Substitutions in a nanobody against a Planctomycetota transcriptional regulator

The target was a transcriptional regulator from Planctomycetota, possibly a single domain of it: MLPVVELVRTLRLQAMIRGYRFVTKIWVSVGRETGMPVDQYRHALSMELSGELFENCQIDCVEDDGAEIKLDRMEGILVLPKCSS

The starting nanobody, numbered sequentially along the chain: QVQLVETGGGLVQAGGSLRLSCAASGRLSSDTPRAWFRQAPGTEREFVALITSSGLTVYADSVKGRFVISRDNDKNMAYLQMNSLKSEDTAIYYCGAPSDNVFAVSDNPDDYAYWGQGTQVTVSS

The two are predicted to dock like this:
């Protein structure tokens, strides 16, 4: 699935640029005119979101009236202090 | 535009409790992460706690076990329950949120685009 692979590549690049340790949630809109069932796309995306970066990533995948698949938002956690006091 | 308003500050004796609220208005989505920072005079803003869009929480070591962050997405609210308060908790408490297009949550105040005006918490001995 080329659209899924391209989206995941974009997410990995954005996470690297922003310094995310974990991506915790993404919001994706799947246009009805694409012919892609939203649940099918969500499943394919979840299979491609592998590794520690996406281990606890929630996927909010919704249908809209458009003709494209869009990454609407992403959330990440940057490196935080360890509990070492 | 986006407005954050902190409420619930006040004077409290050591060992007491306070609950801070952070109301968001304008174009901030209810999913937006929130963080609490605090600042005493002559110091930099110090991270207190954060809550992500998915409800994950992170606390500074100094407040772990005493403070609880939570959110109510239907009301676009975030809360900070502060228990077992100490004099060193005295500060102005600020609620922060990232910009609409970037939900980067961290212990660094520079990663937050929107701030409230703050609410004073004073803990007396």
């Amino acid at each position: 699935m080329l659209p899924v692979v391209e989206l995941v590549r974009t997410l990995r690049l954005q996470a690297m640029i922003r310094g995310y340790r974990f991506v915790t949630k993404i919001w994706v809109s799947v246009g009805r005119e694409t012919g892609m069932p939203v649940d099918q796309y969500r499943h394919a995306l979840s299979m491609e979101l592998s590794g520690e970066l996406f281990e606890n990533c929630q996927i909010d995948c919704v249908e809209d009236d458009g003709a494209e698949i869009k990454l609407d938002r992403m959330e990440g956690i940057l490196v935080l202090p360890k509990c070492s006091s | 535009q986006v407005q954050l308003v902190e409420t619930g500050g006040g004077l409290v004796q050591a060992g007491g409790s306070l609950r801070l609220s952070c109301a968001a208005s304008g174009r901030l989505s209810s999913d937006t992460p929130r963080a609490w920072f605090r600042q005493a005079p002559g110091t930099e803003r110090e991270f207190v706690a954060l809550i992500t869009s998915s409800g994950l929480t992170v606390y500074a070591d100094s407040v772990k076990g005493r403070f609880v962050i939570s959110r109510d997405n239907d009301k676009n609210m975030a809360y900070l329950q502060m228990n077992s308060l100490k004099s060193e908790d005295t500060a102005i408490y600020y609620c922060g949120a990232p910009s609409d297009n970037v939900f980067a949550v961290s212990d660094n105040p520079d990663d937050y685009a929107y701030w409230g005006q703050g609410t004073q918490v004073t803990v007396s001995s």

Every structure and every effect on binding described here was computed by structure prediction, and none was measured.

The first trial combined P33I in CDR1, L50F in CDR2, and F103K and A104L in CDR3. P33 grazed the target's E75, L50 had no consistent partner, and A104 rested on the target's Y20. F103 lay against the target's W27, R73 and E75, hydrogen bonding backbone to backbone with M74 and G76. The result was a predicted loss, and the complex could not be modelled reliably. Replacing a well-packed ring with a lysine beside an arginine was a plausible cause, though not an isolated one.

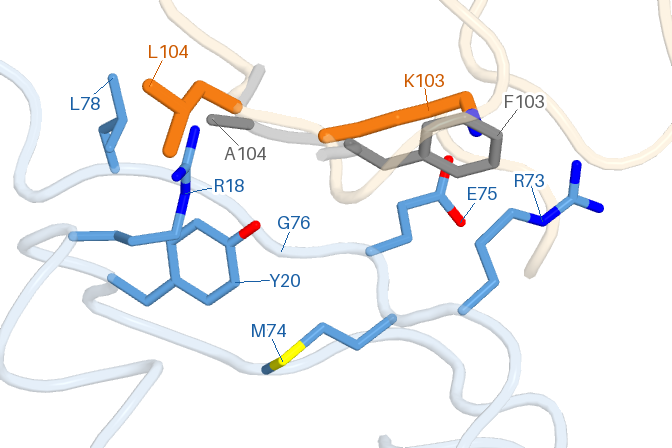
F103K and A104L near the target's Y20, R73 and E75, with old side chains gray, new ones orange and target residues blue. The close-ups each come from a single predicted structure, whose polar contacts are dashed; the text counts only contacts that most of the models share.

The second trial made S106P, at a CDR3 serine touching the target's L78. It brought a predicted loss and an uncertain pose. The preceding binder residue, V105, paired its backbone with the target's G76 and L78, and proline may have strained that arrangement.

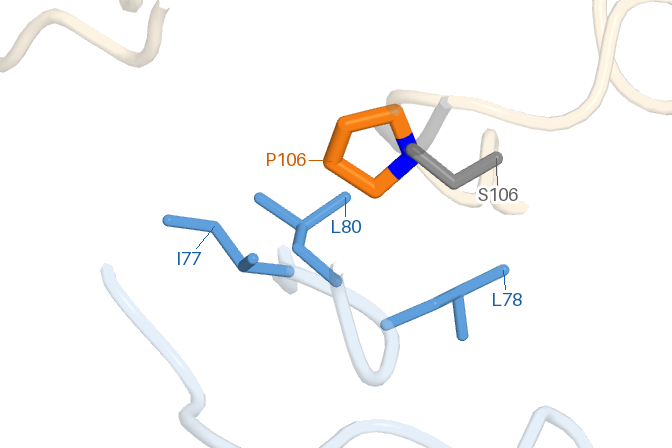
S106P laid onto the earlier design's pose, beside the target's I77, L78 and L80.

Next came N101P, at a CDR3 asparagine with no persistent hold on the target. Predicted binding was essentially unchanged, and the starting design remained the parent sequence. The variant's placement was too uncertain to interpret.

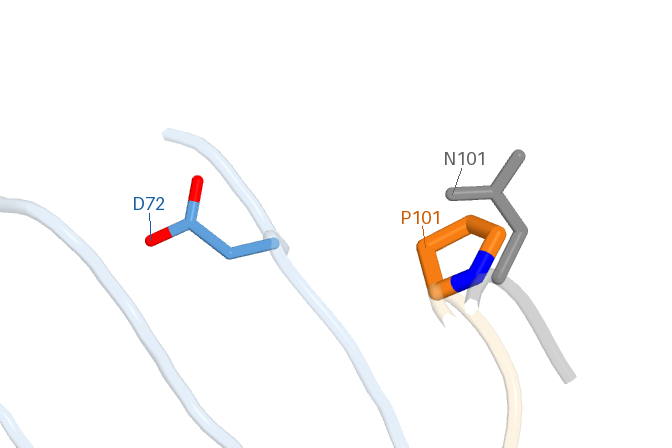
N101P near the target's D72.

The fourth trial made D31T, F103N, S106N and D107N. In CDR1, D31 had a salt bridge to the target's K25 and a hydrogen bond to W27. In CDR3, F103 lay on the target's W27, R73 and E75, while S106 and D107 touched L78 and L80, respectively. A predicted loss followed, with no dependable pose. Giving up both a salt bridge and an aromatic ring could account for it, but their shares were unknown.

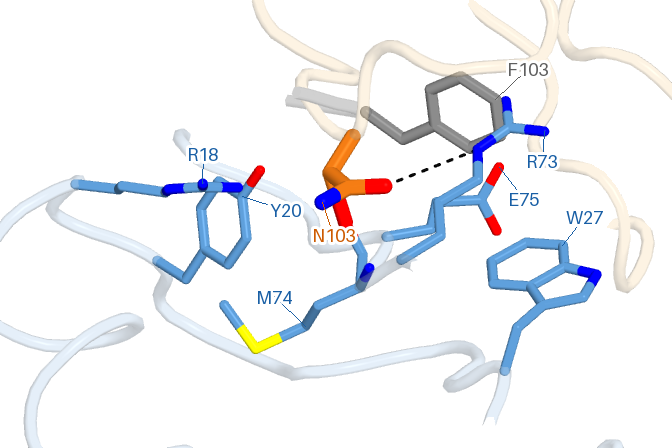
F103N among the target's W27, R73, M74 and E75.

S53R changed a CDR2 serine that sat against the target's W27 and hydrogen bonded to E75 through both backbone and side chain. This was a predicted loss, and the binding mode was unresolved. Arginine might have paired with the glutamate, but was probably too long for a site where a small hydroxyl already reached it.

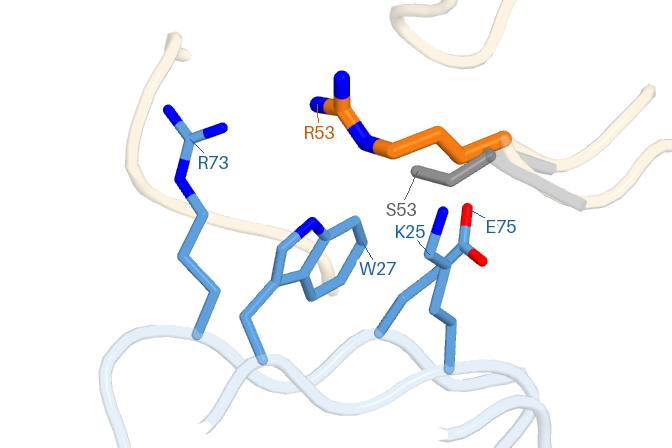
S53R beside the target's K25, W27, R73 and E75.

In the sixth trial, A104S added a hydroxyl to the alanine resting on the target's Y20. It gave a predicted gain and entered the parent sequence. Serine kept the packing and added a hydrogen bond to Y20, while the binder's V58 reached the target's P81. The likely benefit was a polar interaction for very little extra bulk.

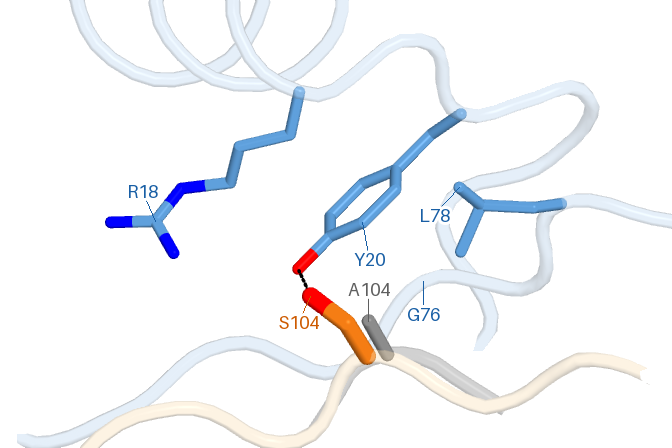
A104S with the target's R18, Y20, G76 and L78.

V102Y replaced a CDR3 valine that touched the helical R18 of the target. This produced a predicted gain and was carried forward. Tyrosine spanned the target's Q14, R18 and M74, apparently covering a surface between helix and strand that valine only partly reached. The binder's N101 now met R73 and paired with the M74 backbone, and its S29 hydrogen bonded to R73. Some contacts went, including the binder's packing of S104 against Y20 and V105 against I77.

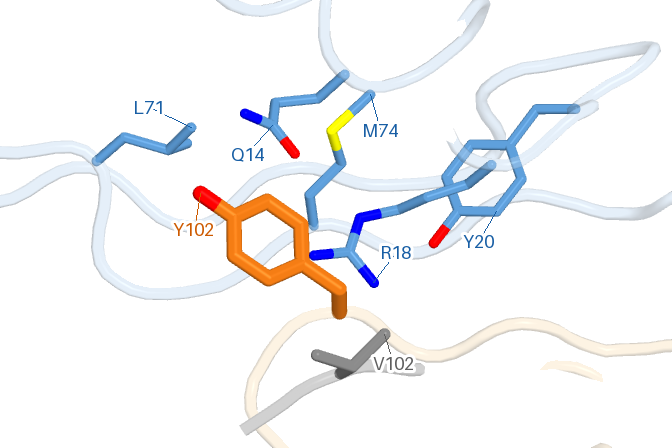
V102Y with the target's Q14, R18 and M74.

The eighth trial, D100E, lengthened a CDR3 aspartate that only brushed the target's R18. The outcome was a predicted loss. E100 made a backbone hydrogen bond to the target's R73, but the binder's N101 left that arginine and F103 lost a backbone hydrogen bond to the target's Y20. With the charge unchanged, the extra length may have nudged the loop out of position.

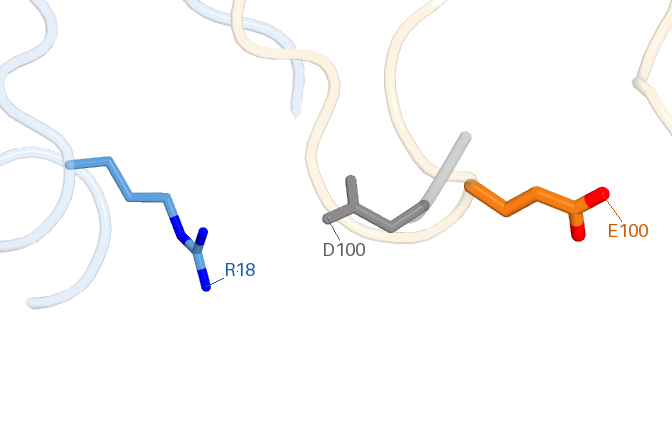
D100E near the target's R18.

S54T and V105I each added a methyl group. S54, in CDR2, touched the target's Q58 and made a backbone hydrogen bond to it, while V105 lay on the target's E75 and paired with G76 and L78. There was no appreciable predicted change, and the parent sequence stood. T54 touched K25 and Q58 without the hydrogen bond, and I105 reproduced the contacts of valine, as might be expected where the backbone did much of the work.

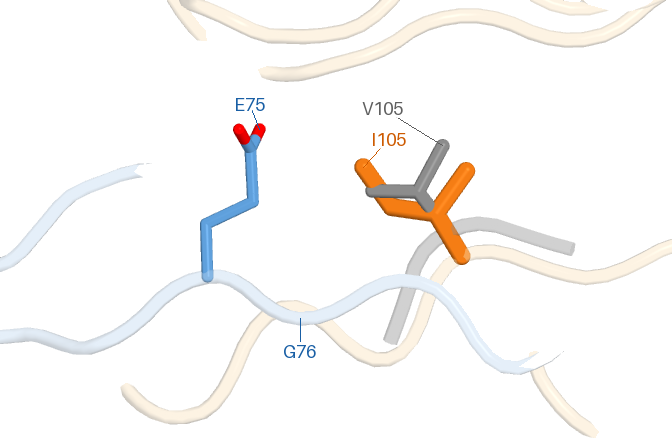
V105I beside the target's E75 and G76.

The tenth trial combined S54A, V58R, Y102I and F103L. S54 touched the target's Q58 and V58 its L80, while Y102 covered Q14, R18 and M74, and F103 lay on W27, R73 and E75. The predicted loss was large. A54 and R58 kept their target partners, and L103 retained its packing partners and strand pairing, although the backbone bond to Y20 went. I102 no longer reached Q14. Aliphatic side chains may have covered these surfaces less well than rings, but no single substitution could be blamed.

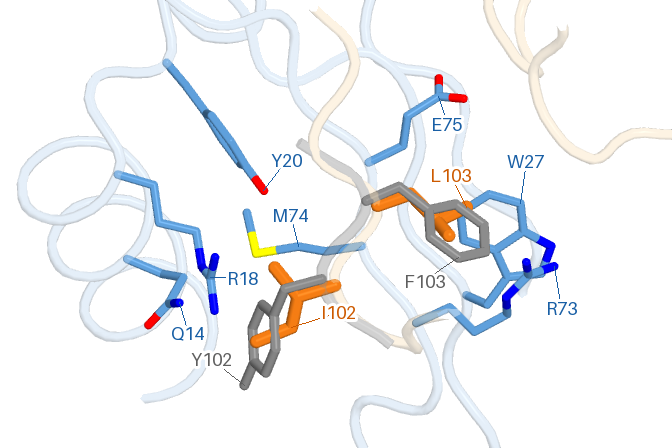
F103L and Y102I with the target's Q14, R18, W27, R73 and E75.

S53F put a ring in place of the serine that touched the target's W27 and hydrogen bonded to E75. It caused a large predicted loss and left no trustworthy pose. Phenylalanine, like arginine, was much bulkier than serine, and it could offer the glutamate no side-chain hydrogen bond. Together the two suggested a tight, polar site.

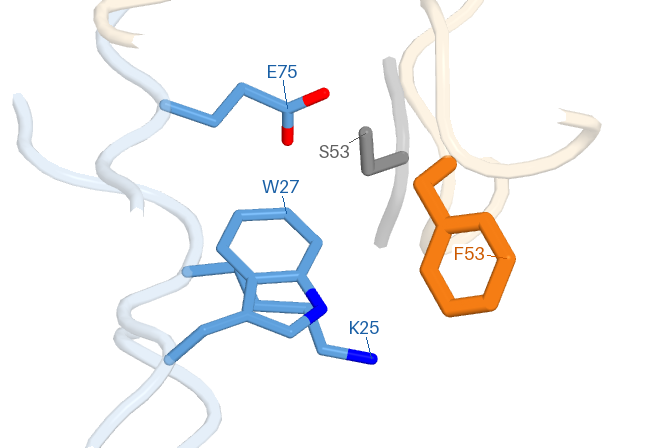
S53F beside the target's K25, W27 and E75.

The twelfth trial paired N101P with D111N, both in CDR3. N101 by now touched the target's R73 and paired with the M74 backbone, whereas D111 only skimmed the target's L78. A large predicted gain put both into the parent sequence. P101 kept the backbone bond, and N111 remained peripheral. The binder's D100 formed a salt bridge with R73, while its D31 lost the one to K25. Proline may have stiffened the loop in a favorable shape, but it had made no difference alone in the starting design, so the newer background or the removal of charge at 111 could have mattered.

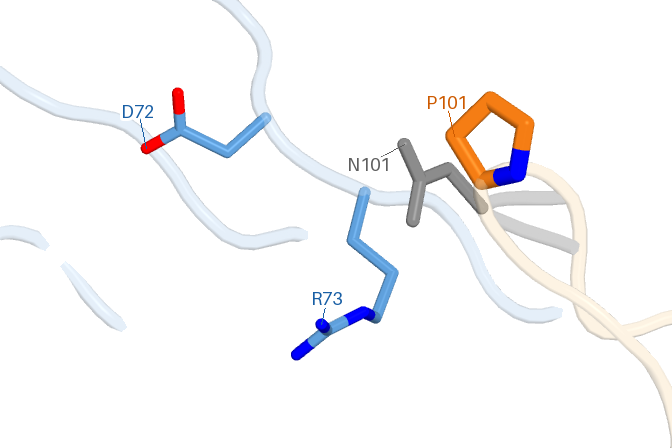
N101P near the target's D72 and R73.

S54T then returned, alongside Y102V. The serine had been bonded to the target's Q58, and the tyrosine spread over its Q14, R18 and M74. The pair gave a predicted loss. T54 again touched K25 and Q58 without the hydrogen bond, and V102 fell short of Q14. Since S54T had been tolerated alongside V105I, the missing ring was the likelier cause.

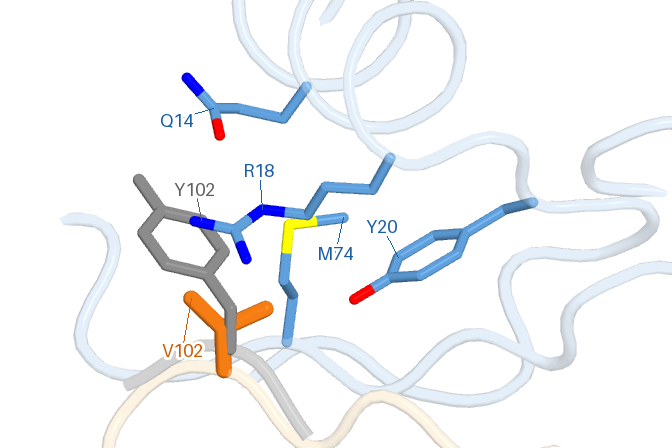
Y102V with the target's Q14, R18, Y20 and M74.

The fourteenth trial made Y102W and S106F, enlarging both the ring over the target's Q14, R18 and M74 and a serine now only lightly touching its L78 and V79. A large predicted loss resulted, and the nanobody could not be placed with confidence. Either side chain might have been too bulky, so tryptophan at 102 was not ruled out on its own.

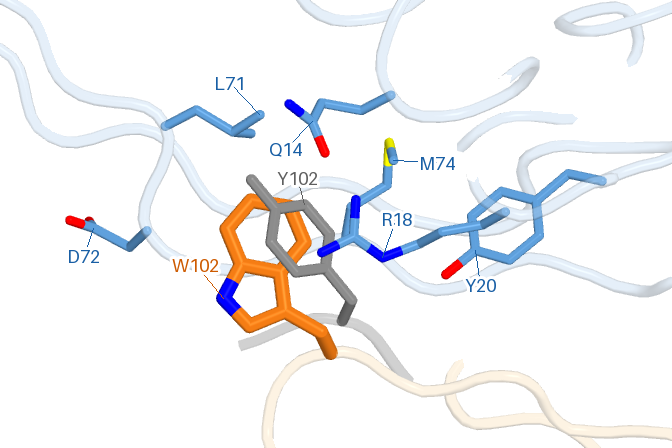
Y102W among the target's Q14, R18, L71 and M74.

The next trial combined S29P in CDR1 with S99R, F103Y and D110E in CDR3. S29 grazed the target's R73, S99 and D110 had no lasting contacts, and F103 occupied its site on the target's W27, R73 and E75. This yielded a predicted gain, and all four joined the parent sequence. Y103 kept the packing and strand pairing, adding a hydrogen bond to R73 and a backbone one to Y20, though the binder's D100 lost its salt bridge to R73. P29 stayed marginal and R99 and E110 found no partners, making the tyrosine the likeliest contributor.

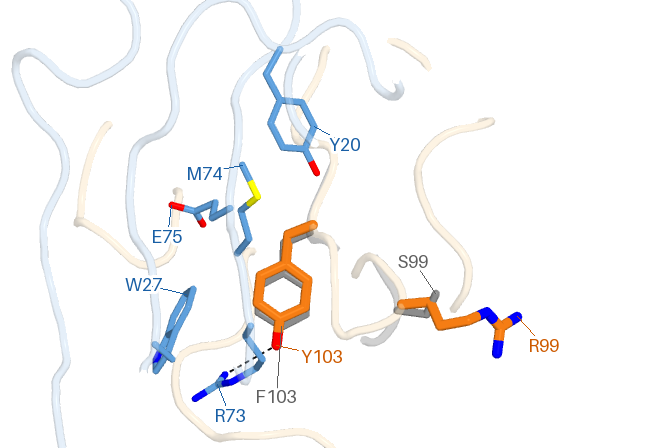
F103Y and S99R, with the target's Y20, W27, R73 and E75.

Y103F, by itself, removed the hydroxyl from that tyrosine, which was hydrogen bonded to the target's R73. The change registered as a predicted loss. Phenylalanine preserved the packing and strand pairing but lacked the bonds to R73 and Y20. The target's R73 also traded a salt bridge with the binder's D31 for one with D100. This isolated a benefit of tyrosine, whose hydroxyl probably helped position the arginine.

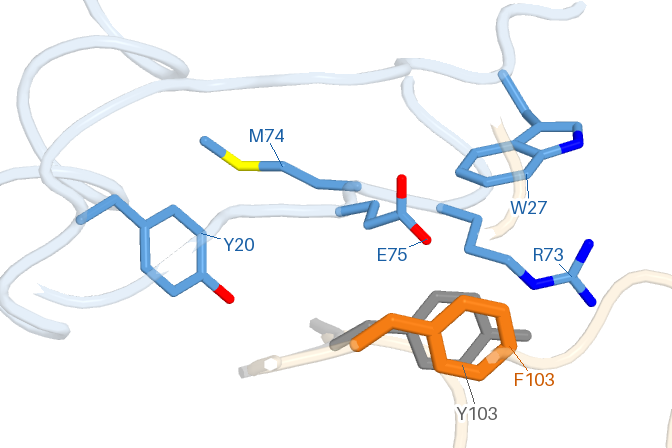
Y103F with the target's Y20, W27, R73 and E75.

The seventeenth trial made Y102V and Y103F together, changing the residues that covered the target's Q14, R18 and M74 and its W27, R73 and E75. Here the predicted loss was large. F103 again lacked the hydrogen bonds to R73 and Y20, and V102 touched only R18. The drop exceeded that for Y103F alone, supporting a separate contribution from the ring at 102.

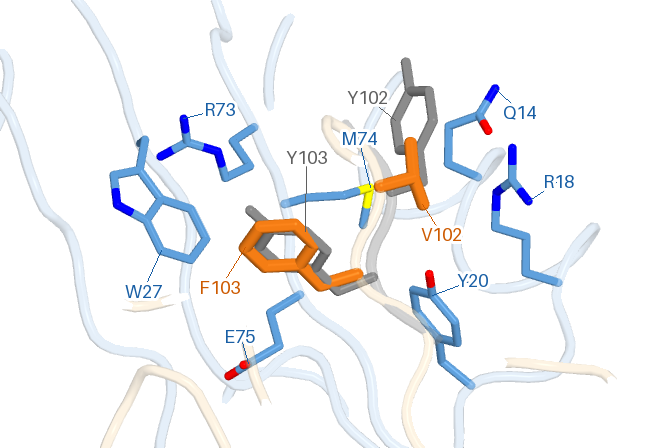
Y103F and Y102V with the target's Q14, R18, W27, R73 and M74.

Y102D placed a carboxylate where the tyrosine lay across the target's Q14, R18 and M74. It led to a large predicted loss. Aspartate hardly reached R18 and formed no salt bridge, and the binder's D31 lost its hold on the target's W27 and R73. The site seemed to reward broad coverage more than a charge opposite to the arginine's.

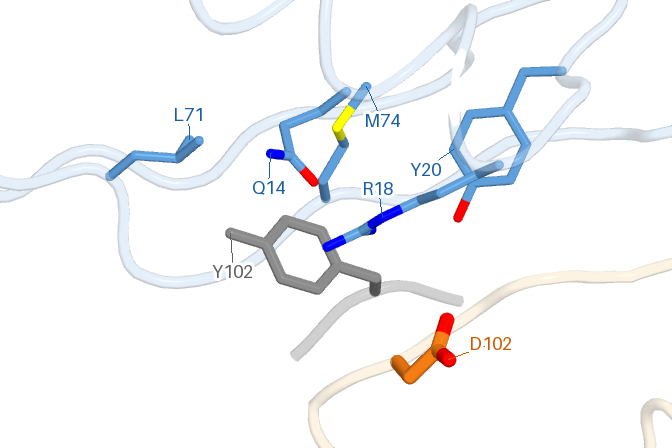
Y102D near the target's Q14, R18 and M74.

P33L and T52P altered residues in CDR1 and CDR2 that both leaned on the target's E75. They came out as a large predicted loss. Both replacements made only glancing contact with E75. The binder's S53 lost a hydrogen bond to it, although S54 gained one, and Y103 came away from the target's W27. Removing one proline and introducing another may have reshaped the loops around the glutamate.

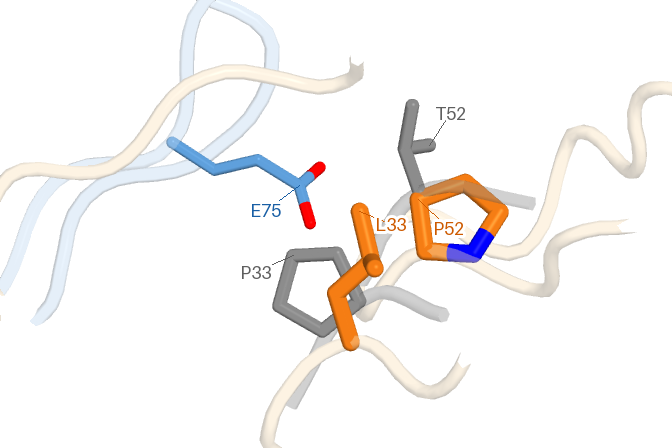
T52P and P33L beside the target's E75.

The best design was the parent sequence from the fifteenth trial, carrying S29P, S99R, N101P, V102Y, F103Y, A104S, D110E and D111N. It had a confidently modelled interface and a large predicted gain over the start.

Its sequence was: QVQLVETGGGLVQAGGSLRLSCAASGRLPSDTPRAWFRQAPGTEREFVALITSSGLTVYADSVKGRFVISRDNDKNMAYLQMNSLKSEDTAIYYCGAPRDPYYSVSDNPENYAYWGQGTQVTVSS

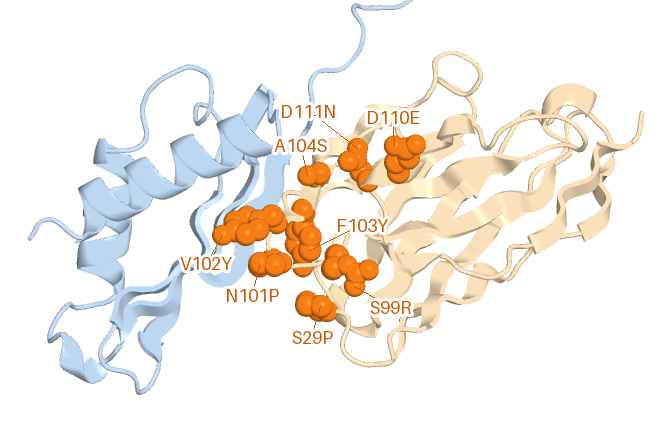
The whole final complex, with the target pale blue, the binder pale orange and side chains that differ from the start as orange spheres.

Overall, the predictions favored a CDR3 that paired its backbone, at 101, 103 and 105, with the target's M74, G76 and L78. Along that stretch they favored tyrosine at 102 to cover the target's Q14, R18 and M74, tyrosine at 103 to lie on W27, R73 and E75 and hydrogen bond to R73, and serine at 104 for Y20. Proline at 101 was favored in company with D111N, and valine or isoleucine appeared acceptable at 105. Outside CDR3, the preferred design kept a small hydroxyl at 53 for the target's E75, with P33 and T52 alongside, and aspartate at 31 for the target's W27 and R73. The predictions argued against bulk at 53, valine or aspartate at 102, losing the hydroxyl at 103, lengthening the aspartate at 100, proline at 106, and P33L together with T52P.